# Tuning a nanobody against a DinB family protein

An arginine on a helix of the target, a DinB family protein, meets both an acidic and a basic side chain of the starting nanobody. Around it lie glutamates and hydrophobic residues.

Target sequence: MLVEHFQMLARYNSLANHKLYQVCSQLSDTERKQNRPAFFKSIHGTLNHILVGDRIWLTRFAGKQIPSTMLDAILYEDYEELWTARRVEDEQIETFVANLTAEFLHGTIEYVNNAGKTCADPVNLLVAHFFNHQTHHRGQIHDMVTQTTISPPSLDMHRLIRP

Starting nanobody: DVQLVESGGGLVQPGGSLRLSCAASGRTLSKYPMGWFRQAPGKAREFVVAITASGLTEDAVSLEGRFTISRDNAKNTVYLQINSLRPEDTAVYYCASSRGPYTYDLRSPDGYDYWGQGTLVTVSS

Computed backbone of the complex, before any changes:
Amino acid sequence: MLVEHFQMLARYNSLANHKLYQVCSQLSDTERKQNRPAFFKSIHGTLNHILVGDRIWLTRFAGKQIPSTMLDAILYEDYEELWTARRVEDEQIETFVANLTAEFLHGTIEYVNNAGKTCADPVNLLVAHFFNHQTHHRGQIHDMVTQTTISPPSLDMHRLIRP
Amino acid sequence: DVQLVESGGGLVQPGGSLRLSCAASGRTLSKYPMGWFRQAPGKAREFVVAITASGLTEDAVSLEGRFTISRDNAKNTVYLQINSLRPEDTAVYYCASSRGPYTYDLRSPDGYDYWGQGTLVTVSS
Repeated sequence: MLVEHFQMLARYNSLANHKLYQVCSQLSDTERKQNRPAFFKSIHGTLNHILVGDRIWLTRFAGKQIPSTMLDAILYEDYEELWTARRVEDEQIETFVANLTAEFLHGTIEYVNNAGKTCADPVNLLVAHFFNHQTHHRGQIHDMVTQTTISPPSLDMHRLIRP
Repeated sequence: DVQLVESGGGLVQPGGSLRLSCAASGRTLSKYPMGWFRQAPGKAREFVVAITASGLTEDAVSLEGRFTISRDNAKNTVYLQINSLRPEDTAVYYCASSRGPYTYDLRSPDGYDYWGQGTLVTVSS
């Protein structure tokens, strides 16, 4: 049940990212990078932040230390390179959840957070946070798209899973 | 036992092209991520390009698209096409595969479990 639930969330994540990146591809590079009153400043900046968060958590789930280069806020300046990386990351995420076990999910992982503090947290909570973090920031991008001439995509989970 | 064997290295002139091969035995390579890395003298292994199990590819941005990975499933072989070679491309080139059907980091040597012995590419005038 919990494994299947996370597998559904990973499929939604892939579908949502595809739809959002397709809509954002209709904007010029200048519009995607335009500084806005947003936490990560721009659409492009927020898209990069989601990817940074994904790579950080996948590394932690593997029990590995975060390299300093992974904390970079802008991984890809070019939109097509960013979109390629997003597609690859979404496949890796789907494969990650396809290989989840109840044993792993019932466990705890110890990690060092971005502030240098040692944490120990339930794996099932962190996997839930992983998908929640993406949804949170996709909402920020959706809002920024409404400030442009392009209509934002519908990202309702049930509509993407059951088209 | 999984074995990866690189071949095709050699001496080339700047601006030339070269194709490296990585033949796999002990597994069906199309079921696993595969990567190409390189190591110049005195430097750490550096990401070049990777291919996922489904065939999606990602290359190092700093290499400006000059490096392309491809896969021949019938021959159980992965290739690295290197174009517009520069002296700074001189390195030992390694192919790598993950133990499982995914790796947490396609772009880091730590994300891979099986490595070939490498093939030397030398770029000189």

Every structure and outcome here is computed rather than measured. Numbering is sequential along each chain, without an antibody scheme.

That arginine, target R55, forms a salt bridge with binder E58 and lies against binder R107. The nanobody's CDR2 loop hydrogen-bonds to target E91, while CDR3 covers target Q92, T95 and F96. Each candidate modifies the reference, the best design so far.

## P33D + L106S

Does P33D + L106S increase binding, decrease it or leave it unchanged? Predicted binding decreases sharply.

P33 in CDR1 has no steady target contact, while L106 in CDR3 rests on target Q92. The candidate cannot be placed reliably, and either replacement could be responsible.

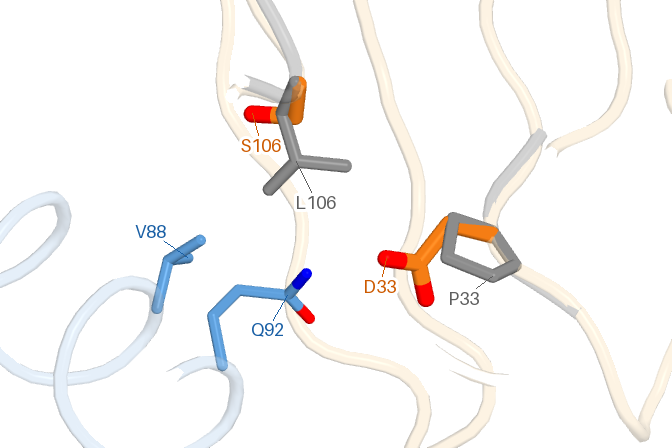
P33D + L106S laid onto the earlier pose near target V88 and Q92, with old side chains gray, new ones orange and target residues blue. Only one of the repeated predictions is pictured each time, with dashes for its possible hydrogen bonds; the text counts only contacts that most of the models share.

## Y102W + T103V

Is Y102W + T103V an upgrade over the reference? Yes, it is a predicted upgrade.

In CDR3, W102 keeps the tyrosine's contacts with target Q92, T95 and F96 and adds L58, F61 and A62. The larger ring plausibly covers this hydrophobic patch better. V103 retains the backbone hydrogen bond to target Q92. Binder D105 takes over the salt bridge to target R55 from binder E58. Both replacements carry forward.

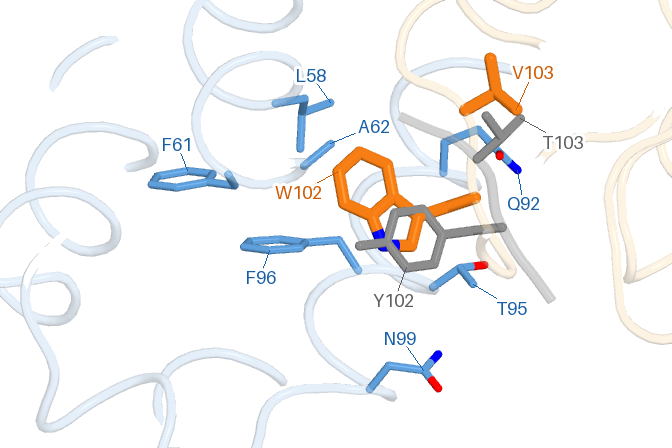
Y102W + T103V beside target L58, F61, A62, Q92 and F96.

## S54K + D110L

Would S54K + D110L hurt the binder's grip? No, the modelled grip improves greatly.

In CDR2, K54 lies against target E91, where serine made a hydrogen bond. In CDR3, D110 only grazes the target loop, whereas L110 meets its I66 and P67 and forms a backbone hydrogen bond to K64. Leucine probably suits those nonpolar neighbours, though neither replacement is tested alone. This becomes the reference.

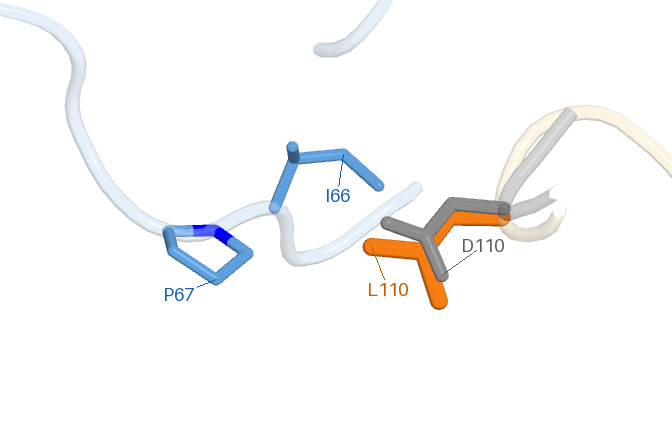
D110L beside target I66 and P67.

## R107Q + G111N

Is R107Q + G111N bad news for binding? Yes, the prediction is far worse.

In CDR3, R107 sits near the like charge of target R55, but also rests on and hydrogen-bonds to target Y76. G111 just brushes target K64. Despite removing that repulsion, the candidate has no dependable pose.

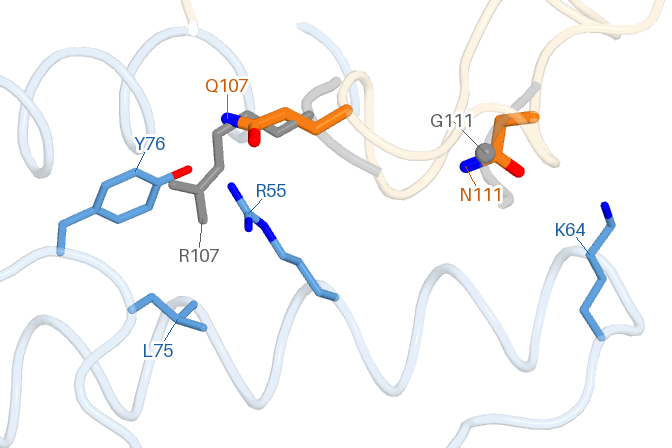
R107Q + G111N near target R55, K64 and Y76.

## L56K + E58F

Which way does L56K + E58F shift affinity? Predicted affinity drops steeply.

In CDR2, L56 contacts target V88 and E91, and E58 hydrogen-bonds to target Y76. Lysine brings charge to a packing position and phenylalanine cannot make that bond. Either might explain why no convincing complex emerges.

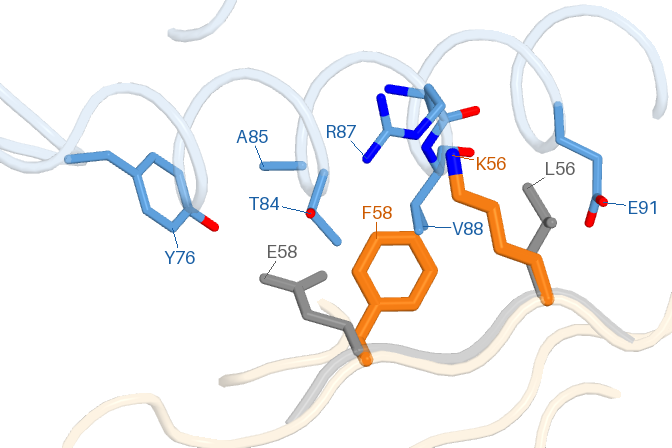
L56K + E58F laid onto the earlier pose near target Y76, V88 and E91.

## Y104R

Would you regret ordering Y104R? Probably, since computed binding gets much worse.

Y104 in CDR3 lies against target R55, L58, T59 and I66. With arginine, the binder's placement becomes uncertain, perhaps because positive charge sits poorly among hydrophobic residues and another arginine.

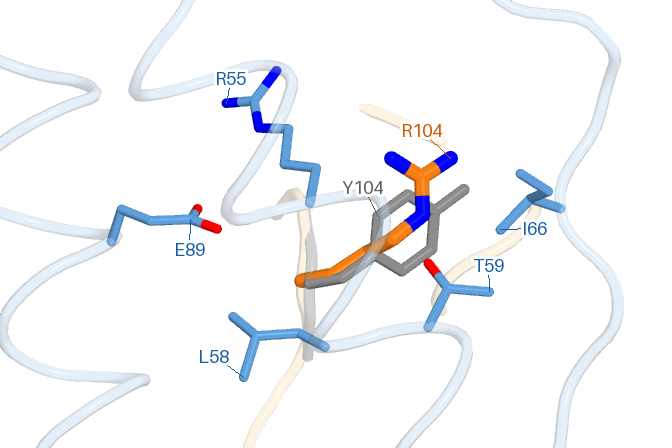
Y104R beside target R55, L58, T59 and I66.

## R99Y + W102F

Does R99Y + W102F raise binding, lower it or leave it alone? It lowers predicted binding.

Y99 in CDR3 removes a positive charge near target K64 but finds no steady partner. F102 keeps most of tryptophan's contacts yet misses target F61, and binder L110 loses its backbone bond to target K64. The smaller ring is a plausible cause, though not an isolated one.

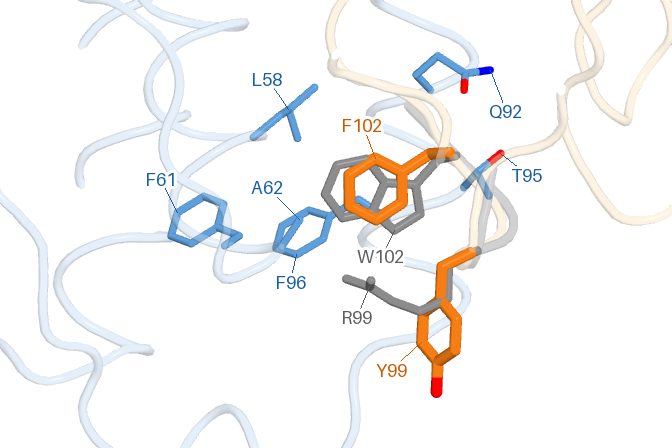
R99Y + W102F with target L58, F61, A62 and F96.

## Y104D + G111E

Is Y104D + G111E a step up for binding? No, it is a large predicted downgrade.

Acids replace the tyrosine lying on target R55, L58, T59 and I66 and the glycine near target K64. Although the nearby target charges are complementary, no reliable pose results. Burying aspartate may cost more than the attraction repays.

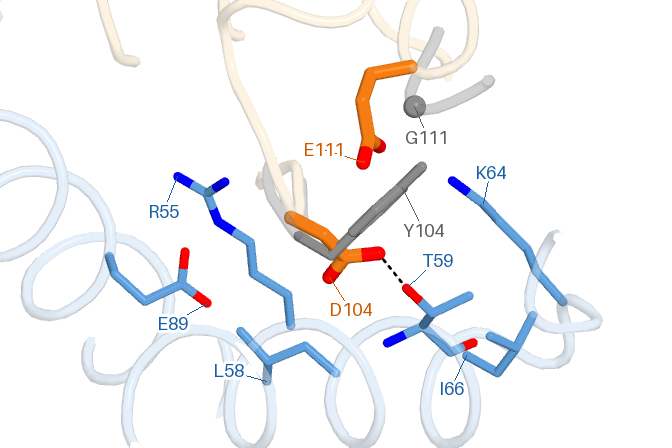
Y104D + G111E near target R55, L58 and K64.

## L106F + G111L

Would L106F + G111L loosen the binder's hold? Yes, it is expected to weaken greatly.

In the reference, L106 rests on target V88 and G111 skims target K64. Both replacements add bulk, so crowding may be why the candidate finds no clear position.

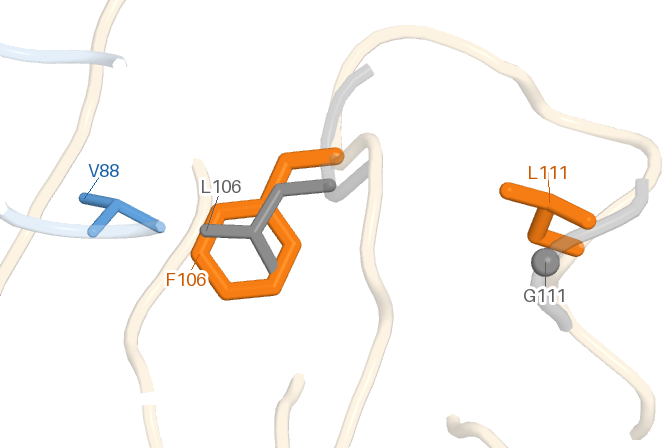
L106F + G111L with target V88.

## L106D

Does L106D spell trouble for binding? Yes, modelled binding is far poorer.

This replacement alone leaves the pose in doubt. Leucine gives target V88 a hydrophobic partner, whereas aspartate would probably shed water there without a compensating bond.

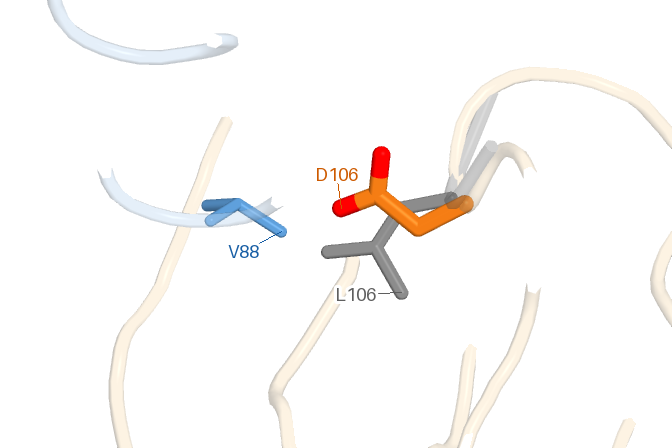
L106D beside target V88.

## T52H + G111Y

In which direction does T52H + G111Y move affinity? Far downward, by prediction.

T52 in CDR2 hydrogen-bonds to target E91 and touches Q92, while G111 hardly reaches target K64. With rings at both positions, no trustworthy complex appears. Lost bonding or lost glycine flexibility could contribute.

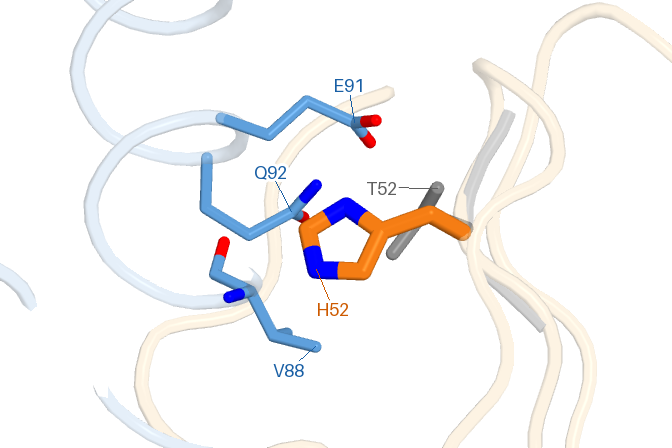
T52H laid onto the earlier pose near target V88, E91 and Q92.

## G100L + L106V

Is G100L + L106V an order you would regret? No, predicted binding improves.

In CDR3, G100 has no steady contact, but L100 reaches target A62, and binder R99 gains a hydrogen bond to that alanine's backbone. V106 preserves the contact with target V88, while binder P101 leaves target T95. The added packing may explain the gain, but credit belongs to the pair, which joins the reference.

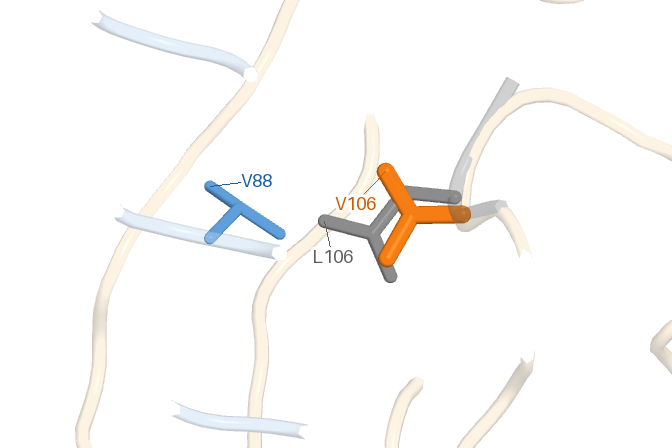
L106V beside target V88.

## T52A + T57P

Is binding increased, decreased or unchanged by T52A + T57P? It is predicted to be greatly decreased.

Alanine lacks the hydroxyl that T52 offers target E91. T57 only skirts target T84 and V88, but proline could distort CDR2. With no credible pose, these explanations remain guesses.

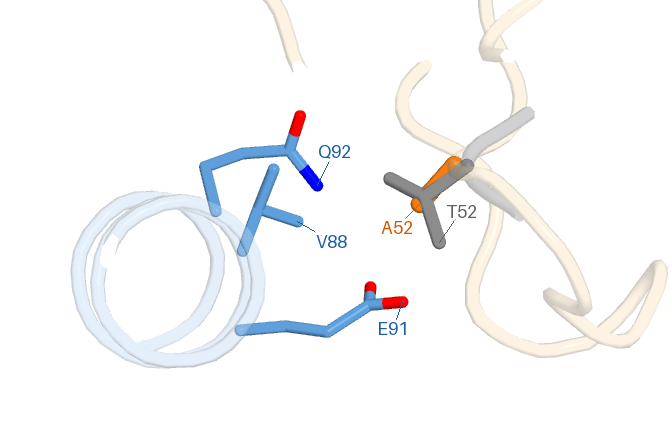
T52A laid onto the earlier pose near target V88, E91 and Q92.

## Y104A

Does Y104A improve on the reference? Yes, it is a computed upgrade.

A104 still touches target R55, L58 and T59, giving up I66. Binder L110 shifts its packing from target I66 to K64. The ring is evidently dispensable, and a small side chain may seat more easily, though the contacts alone do not explain the gain. The replacement carries forward.

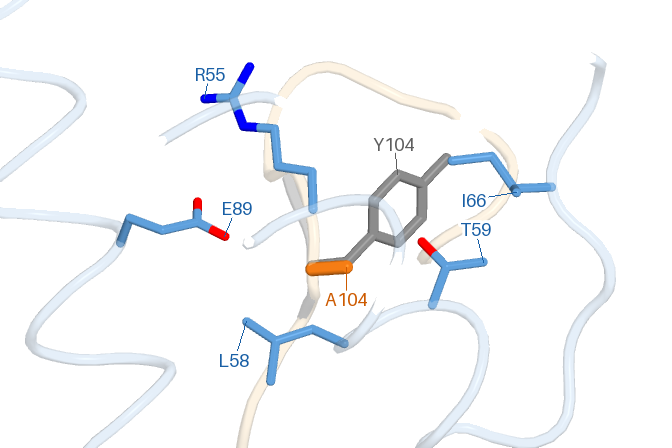
Y104A beside target R55, L58, T59 and I66.

## W102M

Would W102M hurt the grip on the target? Yes, it weakens predicted binding.

Methionine retains target L58, Q92, T95 and F96 but loses F61 and A62. This suggests that the patch rewards tryptophan's breadth as well as its hydrophobicity.

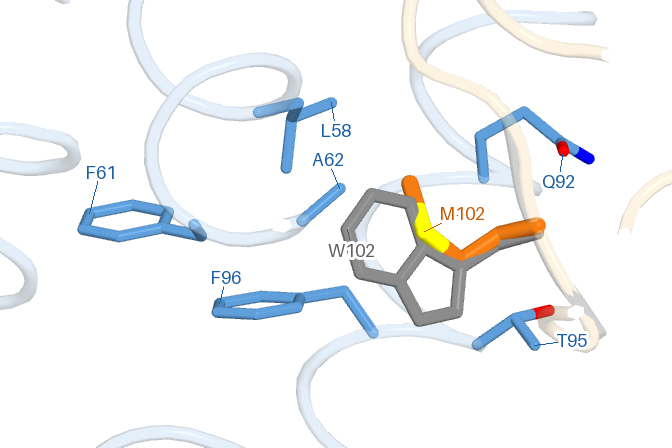
W102M beside target L58, F61, A62 and F96.

## T52F

Is T52F bad news for the binder? Yes, expected binding is worse.

Phenylalanine rests on target V88 and Q92 instead of hydrogen-bonding to E91. Binder A104 also loses target R55, and binder V106 loses target V88. The new packing apparently does not repay these losses.

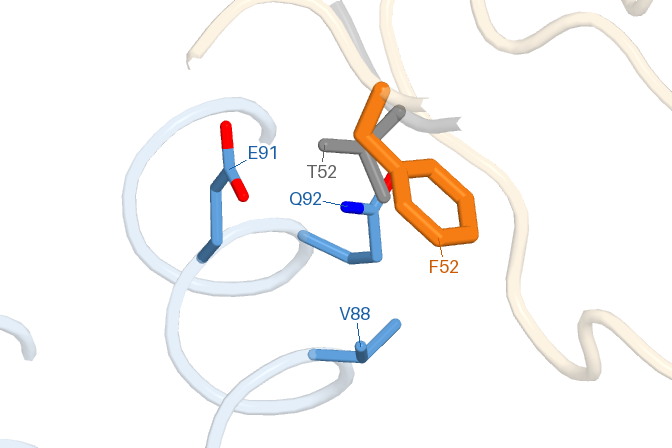
T52F beside target V88, E91 and Q92.

## T52R

Where does T52R send affinity? Sharply downward in the prediction.

Arginine trades threonine's hydrogen bond for a salt bridge with target E91 and touches V88. However, binder K54 loses its backbone bond to target E91, and binder E58 its bond to target Y76. The long side chain may push CDR2 out of place.

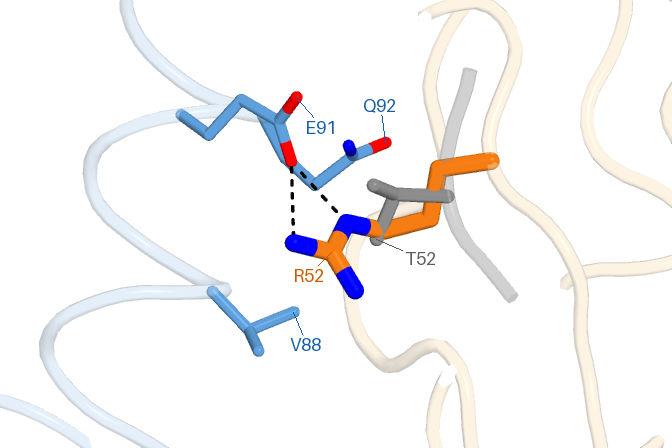
T52R beside target V88, E91 and Q92.

## D105T + L110F

Would you be sorry to order D105T + L110F? Probably, as modelled binding gets worse.

In CDR3, T105 exchanges the salt bridge to target R55 for a hydrogen bond. F110 keeps target K64 and adds T59, Q65 and P67, but CDR2 loses hydrogen bonds to target E91 and Y76. The polar losses may outweigh the wider packing.

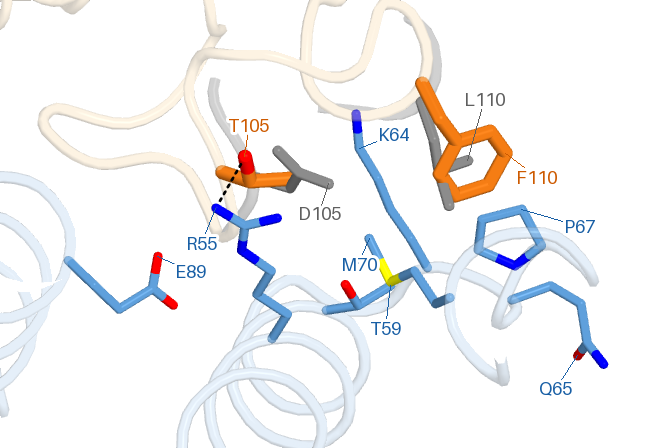
D105T + L110F near target R55, T59, K64, Q65 and P67.

## What this target wants from a binder

The best design combines S54K + G100L + Y102W + T103V + Y104A + L106V + D110L. Its interface is modelled with confidence, and it is predicted to bind far better than the start.

Final sequence: DVQLVESGGGLVQPGGSLRLSCAASGRTLSKYPMGWFRQAPGKAREFVVAITAKGLTEDAVSLEGRFTISRDNAKNTVYLQINSLRPEDTAVYYCASSRLPWVADVRSPLGYDYWGQGTLVTVSS

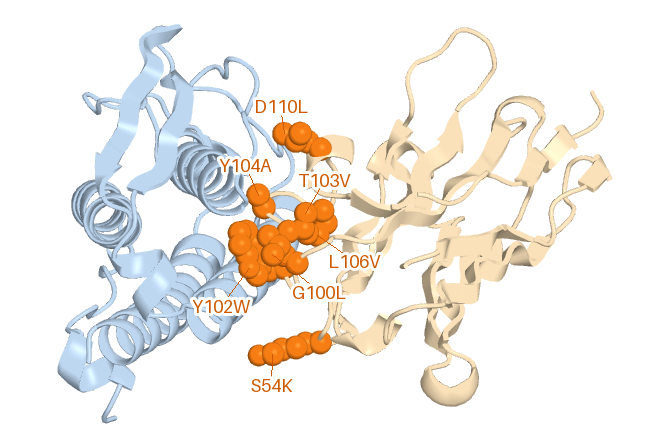
The whole final complex, with the target pale blue, the binder pale orange and side chains that differ from the start as orange spheres.

The predictions favor a broad tryptophan at binder position 102, spanning target L58, F61, A62 and F96. Nearby they favor compact nonpolar residues, alanine at 104 and valine or leucine at 106. Leucines at 100 and 110 extend the interface to target A62 and K64, though each arrives with a second replacement.

The favored polar contacts are binder T52 with target E91, binder D105 with target R55, and binder E58 and R107 with target Y76.

The predictions argue against bulk at binder position 52, smaller side chains at 102, and charge at 104 or an acid at 106. Keeping binder G111 looks prudent too, although it is never changed alone.